Student: The target is adenylyl-sulfate kinase from Bacteroidota.

Target sequence: MSETGYRQIMEKRFGQKARVIWLTGLPCSGKTTLGAGLEKALLDQGFHVRLLDGDVTRRGLCSDLGFSAIDREENIRRVAEISKLFVESGIITINAFITPTERLRKLALNIIGSDNLVSVFVNAPVEVCEARDVKGMYRKARRGEISDFTGVSAPFEIPQNPDYEIETTSKAPEQNIAELLGFIVPKIKFEA

Starting binder: MTEEEIRELLEELVEEYGNGNDIDLDELVEIAEAGIDDPEVLYDYSGTKYQKILTQFWKELVNN

Predicted starting complex, target first:
Amino acid sequence: MSETGYRQIMEKRFGQKARVIWLTGLPCSGKTTLGAGLEKALLDQGFHVRLLDGDVTRRGLCSDLGFSAIDREENIRRVAEISKLFVESGIITINAFITPTERLRKLALNIIGSDNLVSVFVNAPVEVCEARDVKGMYRKARRGEISDFTGVSAPFEIPQNPDYEIETTSKAPEQNIAELLGFIVPKIKFEA
Amino acid sequence: MTEEEIRELLEELVEEYGNGNDIDLDELVEIAEAGIDDPEVLYDYSGTKYQKILTQFWKELVNN
């Protein structure tokens, strides 16, 4: 059976169009909370969906990886590959990962395919995200007090062409979930 | 893990992987606790004197 044929059978069986919904955002932007809320809402509507985030994947799929730049790339590569398998099986994934650079986003896109990927930028002002700064480490690095701290100043490149941008700081989490749901559901409904 | 268990493990890892660096254990405990809540935080310490210690800490946490 062809992969296209198998996926079509499974999408019909599940009543959905499989997609990878990739949430990108700064640390503490609320992307994992938003992803979990989206997962619950889609499950409540009868969709077959699975949230993949750093915690879930680090406890199994990527438990052998450290936190180097090379390890981050491999983490994203593995997540993209497993997401591709889910889509080919007719299942929707929600991926909640910082994905800080266009290089990492292109890696994921090349594996998943543009027809399967729905990219969402979870936009929170950097000031809000820096409020999760552990013991002022970002402040110390910005003041030059930690000379060996190369990862703190690593840039987060603003996504240039997301399929959707959601600003999360001006409204309650429930309103953010409802907004994103309104964008996502039309893309995953099965057209009989 | 309790904070005391986290601290004890980090003390051992500093001895083994600290490589003679001046390491603030209280700071390291707070970083580790933040990483337990959100492991993507730990990427921010890549290339620092904490990197190897935090990598080993995480491996102990998830593989035990």

All structures and binding effects here are computed estimates, and none has been tested by experiment.

The first step is Q51E in the binder. What happens?

Tutor: Predicted binding is improved. In the binder's fourth helix, Q51 only grazes target S68, whereas E51 rests against it. Glutamate is about the size of glutamine, so the gain may come from its charge or this closer fit. The variant becomes the reference, the best design so far, on which further replacements are made and judged.

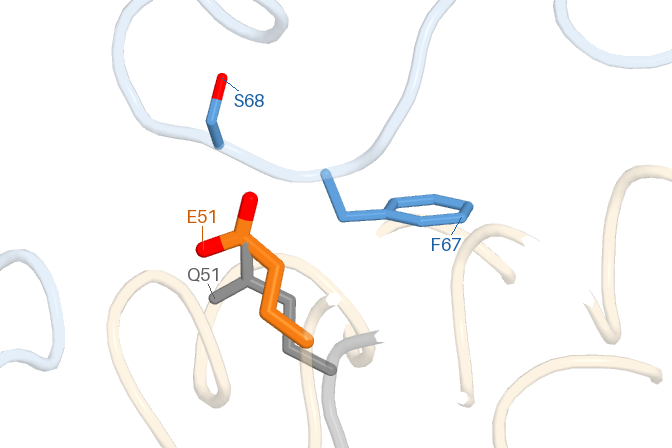
Q51E beside target F67 and S68, with the old side chain gray, the new one orange and target residues blue. Only one of the repeated predictions is pictured each time, with dashes for its possible hydrogen bonds; the description keeps to bonds found in a majority of the models.

Student: What about D38Q+E40K+T48D?

Tutor: The predicted effect is strongly negative. Binder E40, in the third helix, forms salt bridges with target K31 and R72, lies against F97 and I98, and hydrogen-bonds to the I98 backbone. The binder's loop residues D38 and T48 make little contact. The variant cannot be placed reliably on the target. Lysine facing two positive side chains is a plausible cause, though this step does not isolate it.

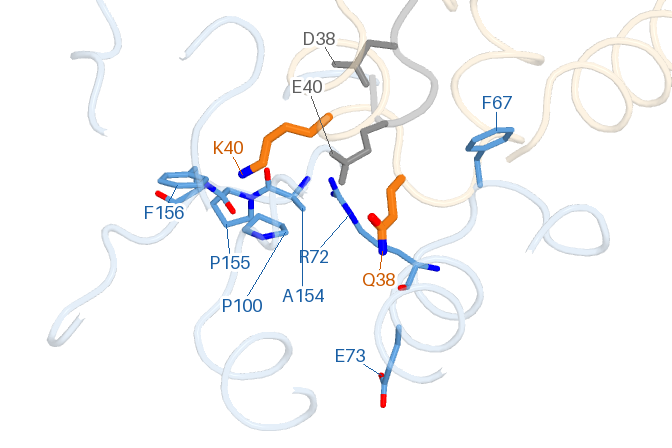
E40K and D38Q overlaid on the reference pose, with target F67, R72 and E73.

Student: And D38I+S46T?

Tutor: Predicted binding is greatly reduced, and the model finds no convincing complex. In the reference, binder loop residue S46 touches target S68 and hydrogen-bonds to the backbone of A69. Threonine keeps the hydroxyl, but its extra methyl might crowd that spot. Alternatively, isoleucine might disturb the loop at binder position 38.

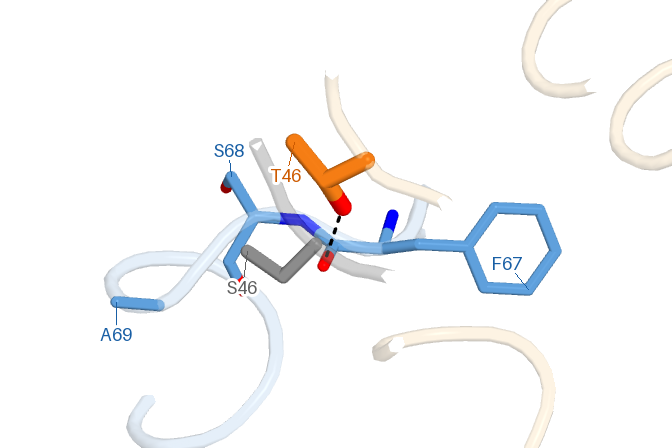
S46T with target F67, S68 and A69.

Student: What does Y43E do?

Tutor: It has a large negative predicted effect. Y43, in the binder's third helix, hydrogen-bonds to target R58 and leans on F67 and R72. With glutamate there, no dependable binding arrangement emerges, suggesting that this version of the binder relies on the ring's contacts.

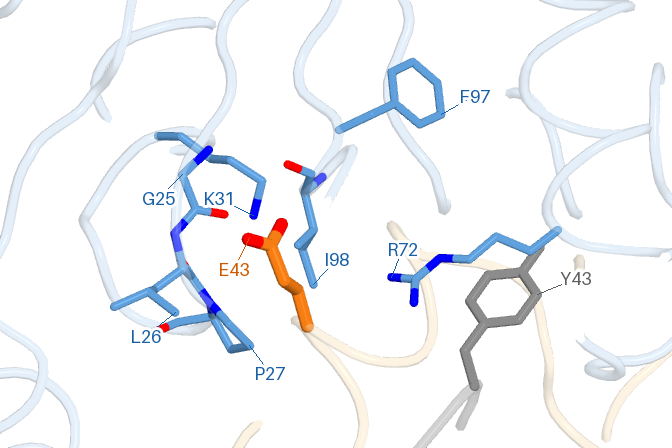
Y43E overlaid on the reference pose, with target K31, R72, F97 and I98.

Student: How does P39V+Y43E+T55S fare?

Tutor: Predicted binding is greatly improved, and this becomes the reference. In the third helix, V39 keeps proline's contacts with target G54, D55 and R58, adds F67, and makes a backbone hydrogen bond to D55. Valine has the backbone NH that proline lacks. Binder E43 still lies against target F67 and R72, trading the hydrogen bond to R58 for a salt bridge with R72. In the fourth helix, S55 stays against target G66 and gains a hydrogen bond to the F67 backbone.

Elsewhere, binder I36 and S46 gain hydrogen bonds to target R59 and F67, respectively. On the cost side, binder E40 lets go of target R72 and F97, and binder D38 approaches the like charge of target D55. Since Y43E alone is harmful, one or both of its companions probably seat the binder in a way that accommodates glutamate.

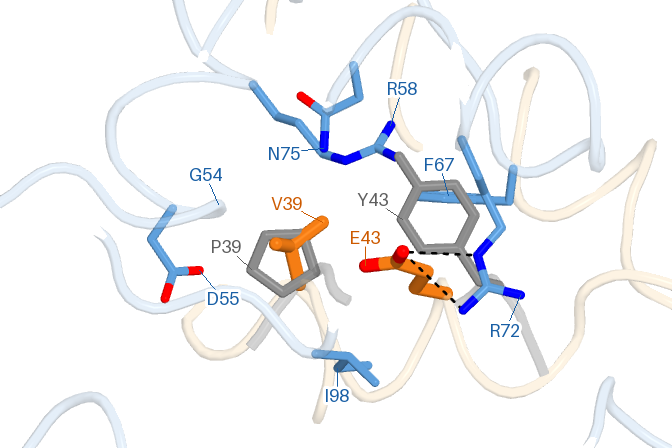
Y43E and P39V with target G54, D55, R58, F67 and R72.

Student: What comes of D37P+E40A+Y45H?

Tutor: Predicted binding is sharply reduced, leaving no trustworthy pose. Alanine cannot keep binder E40's salt bridge with target K31 and offers less surface to P27 and I98. Histidine shrinks the ring that binder Y45 sets against target F149. Proline constrains the binder loop where D37 only brushes target D55. Any of these could contribute.

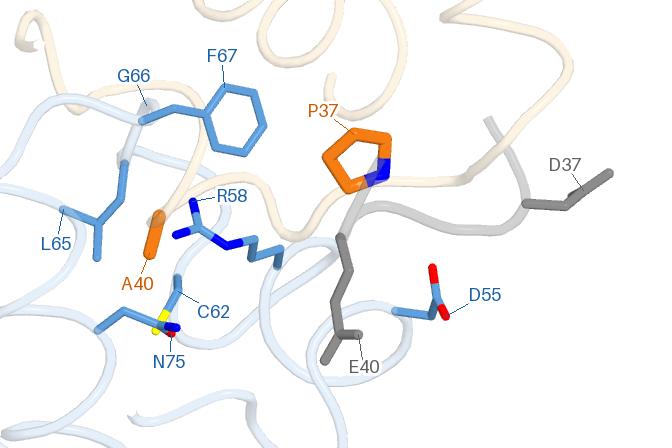
E40A and D37P overlaid on the reference pose, with target D55, R58 and F67.

Student: And E27Y+E40W+S46I?

Tutor: The predicted effect is strongly negative, and the binder's placement becomes uncertain. Binder E27 has no stable target contact, so the other replacements are likelier causes. Tryptophan removes the charge paired with target K31. Isoleucine puts a branched hydrocarbon where binder S46 fits against target R72 and hydrogen-bonds to the F67 backbone.

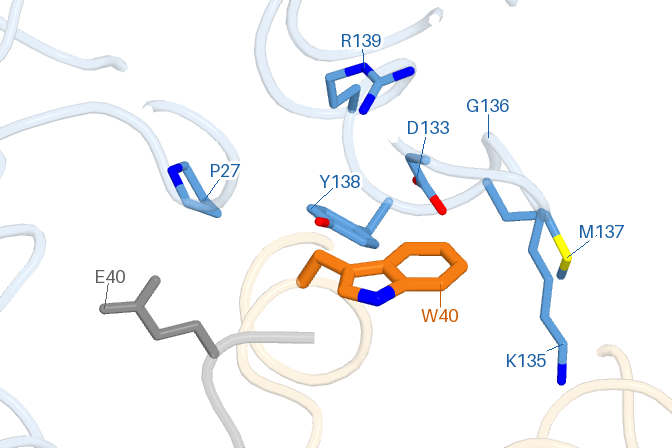
E40W overlaid on the reference pose, with target P27, K135, M137 and Y138.

Student: What happens with I31M?

Tutor: Predicted binding is greatly reduced. I31, in the binder's second helix, rests on target M137, and the variant has no reliable docking position. Both side chains are hydrophobic, so shape may matter, with branched isoleucine supporting the contact or the fold better than flexible methionine. The contacts alone do not explain so large a loss.

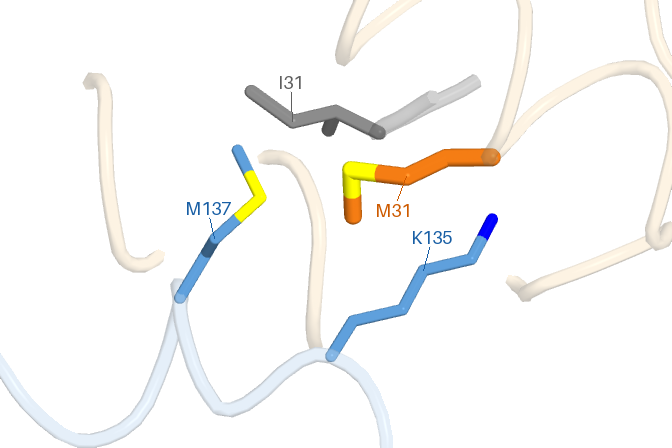
I31M overlaid on the reference pose, with target K135 and M137.

Student: How about E40F?

Tutor: This has a large negative predicted effect, with no credible complex. Phenylalanine could in principle suit target P27 and I98, but it cannot form the salt bridge with K31. Here binder position 40 is changed alone, and the result suggests that it needs the negative charge, cannot fit a ring, or both.

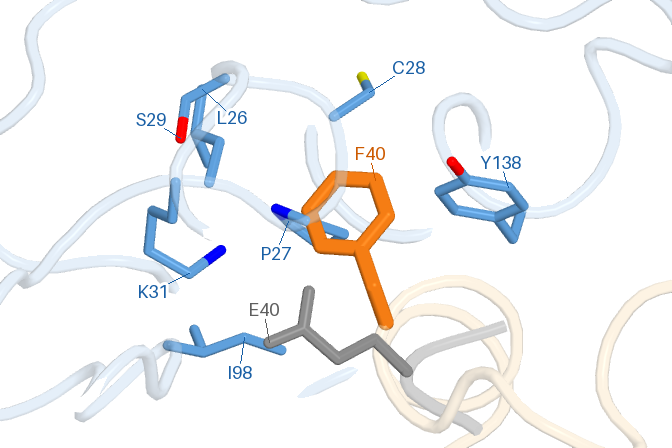
E40F overlaid on the reference pose, with target P27, K31 and I98.

Student: And E27M?

Tutor: Predicted binding is essentially unchanged. This second-helix position goes from no lasting contact to a glancing one with target E145. Binder E43 gains a salt bridge with target R58, and binder K59 a hydrogen bond to the target's D64 backbone, without a clear net benefit. The reference keeps E27.

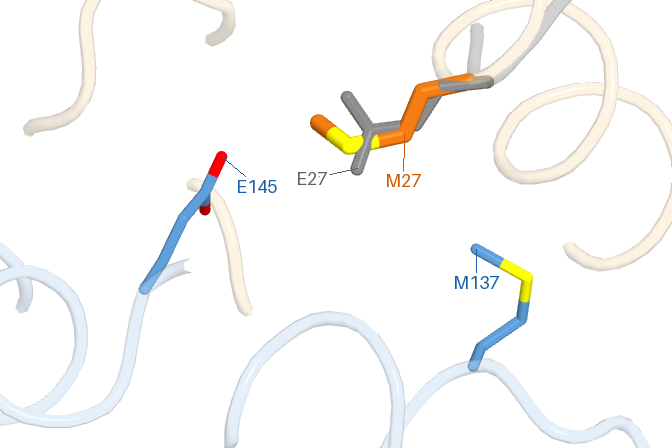
E27M with target M137 and E145.

Student: What does E43Y+N63L give?

Tutor: The predicted effect is strongly negative. The restored tyrosine lies against target F67 and R72 and hydrogen-bonds to R58 and N75, but the R72 salt bridge is gone. In the binder's fourth helix, leucine loses N63's hydrogen bonds to target S63 and finds no steady partner. Binder I36 also loses its bond to target R59, although some packing is gained elsewhere. The lost polar contacts may outweigh those gains, but the blame cannot be divided between the replacements.

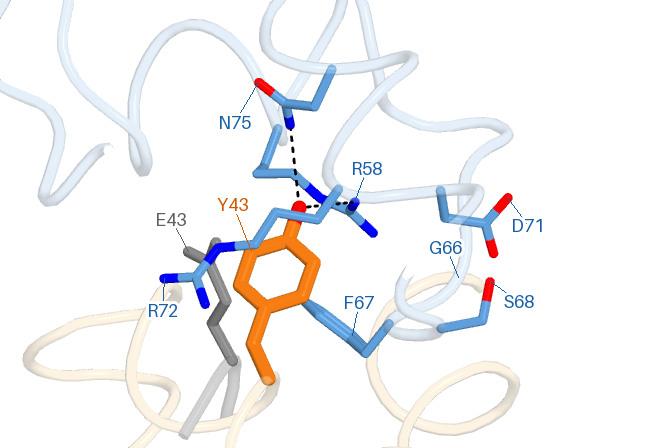
E43Y with target R58, F67, R72 and N75.

Student: What about E30K+E40D+W58F?

Tutor: Predicted binding is reduced. Binder D40 retains the contacts with target P27, K31 and I98, and binder position 30 loses only a faint touch on target M137. In the fourth helix, F58 still meets target R58 and F67, but lacks tryptophan's contact with R59 and its hydrogen bond to the R58 backbone. Binder E43, L54 and N63 also lose contacts. The smaller ring, which has no NH donor, is a reasonable suspect, though the shorter acid could also shift the fit.

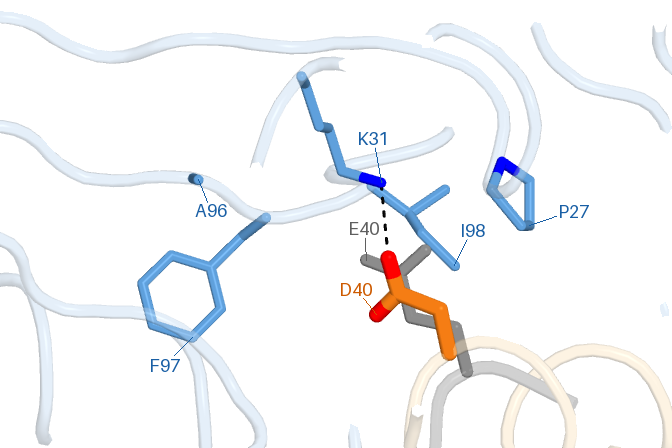
E40D with target P27, K31 and I98.

Student: And E43Y+D44Y+E51Y?

Tutor: Predicted binding is greatly reduced, and no pose is dependable. The binder gives up E43's salt bridge with target R72. It also puts large rings where its D44 skims target P27, Y138 and S153, and where its E51 meets target F67 and S68. Crowding and lost charge are both possible reasons.

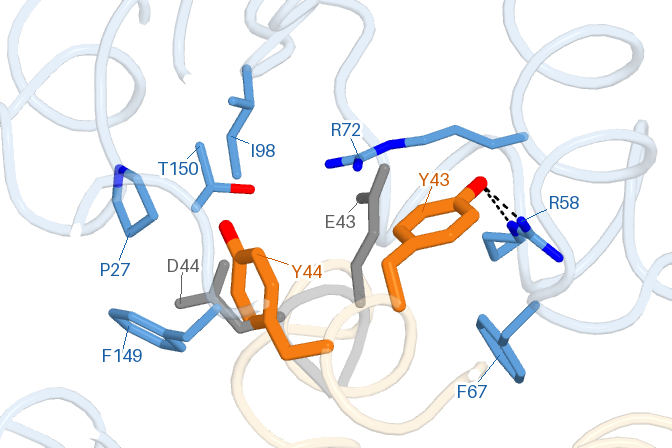
D44Y and E43Y with target P27, R58, F67, R72 and F149.

Student: How does D38T turn out?

Tutor: The predicted effect is about neutral. Threonine removes a negative charge from the binder loop near target D55 and hardly touches that residue. Relieving the repulsion might be expected to help, but binder L54 also loses contact with target F67, perhaps offsetting it. D38 stays.

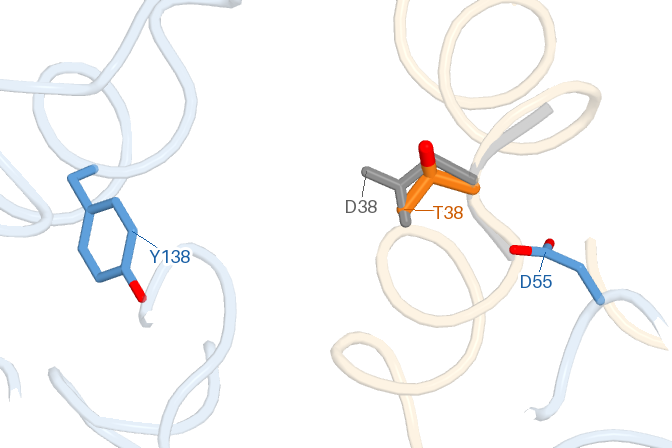
D38T with target D55 and Y138.

Student: What happens with E27F+E43D+K59Y?

Tutor: Predicted binding is sharply reduced, with no well-defined complex. Aspartate is one carbon shorter than binder E43 and may reach target R72 and F67 poorly. Tyrosine may fit badly where binder K59 lies along target D64 and L65, and binder F27 adds a hydrophobic ring at a position with no steady partner. Their separate effects are unknown.

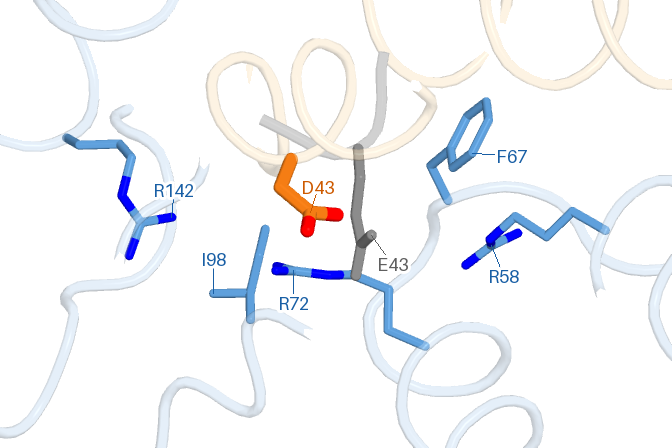
E43D overlaid on the reference pose, with target R58, F67 and R72.

Student: And D44S+K59L?

Tutor: The predicted effect is positive, and both replacements are kept. In the third helix, D44's light contacts give way to S44 sitting against target F149, plausibly because a small neutral residue suits an aromatic neighbor better than a carboxylate does. In the fourth helix, L59 keeps lysine's contacts with target D64 and L65, suggesting that a hydrocarbon surface suffices there. Binder V62 loses its contact with target R59, and binder N63 loses a hydrogen bond to target S63. Neither replacement can be credited alone.

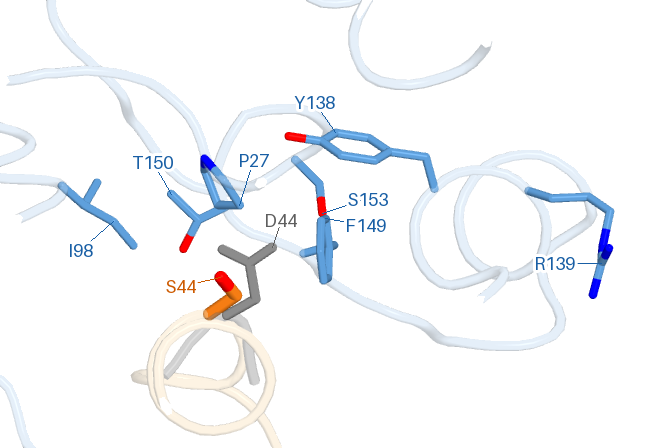
D44S with target P27, Y138, F149 and S153.

Student: Which design is best overall?

Tutor: The one carrying P39V+Y43E+D44S+Q51E+T55S+K59L. Its predicted binding is greatly improved over the start, and its interface is modeled with confidence.

Final binder: MTEEEIRELLEELVEEYGNGNDIDLDELVEIAEAGIDDVEVLESYSGTKYEKILSQFWLELVNN

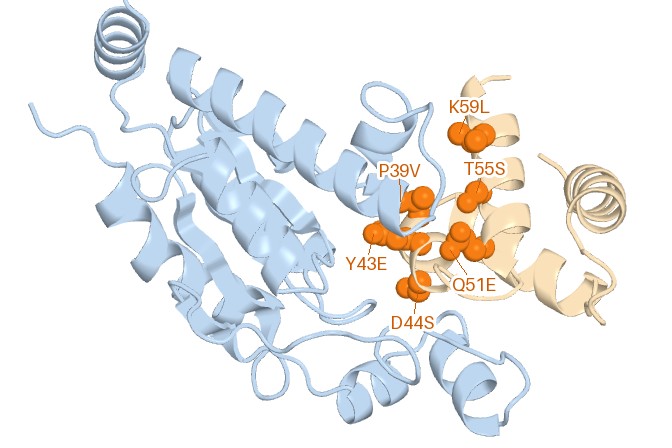
The final complex, with the target pale blue, the binder pale orange and side chains that differ from the start as orange spheres.

Student: What does this target want from a binder?

Tutor: The predictions favor a binder whose third and fourth helices surround target F67, using V39, L42, E43, E51 and W58, while the small S46 and S55 hydrogen-bond to its backbone. They favor acids at binder positions 40 and 43, facing target K31 and R72, although E43 is favored only in designs that also carry V39 and S55.

Around that core, they favor a small S44 and an aromatic Y45 against target F149, and isoleucine over methionine at binder position 31. Along the fourth helix, the preferred design sets tryptophan against target R58 and R59, leucine against target D64 and L65, and asparagine within hydrogen-bonding reach of target S63. Binder positions 27 and 38 tolerate the single replacements tried.

The predictions argue against an aromatic ring at binder position 40. More tentatively, because the evidence comes from combined replacements, they also argue against other nonacidic residues there, branched side chains at 46, a smaller ring at 58, leucine at 63, and a cluster of tyrosines at 43, 44 and 51.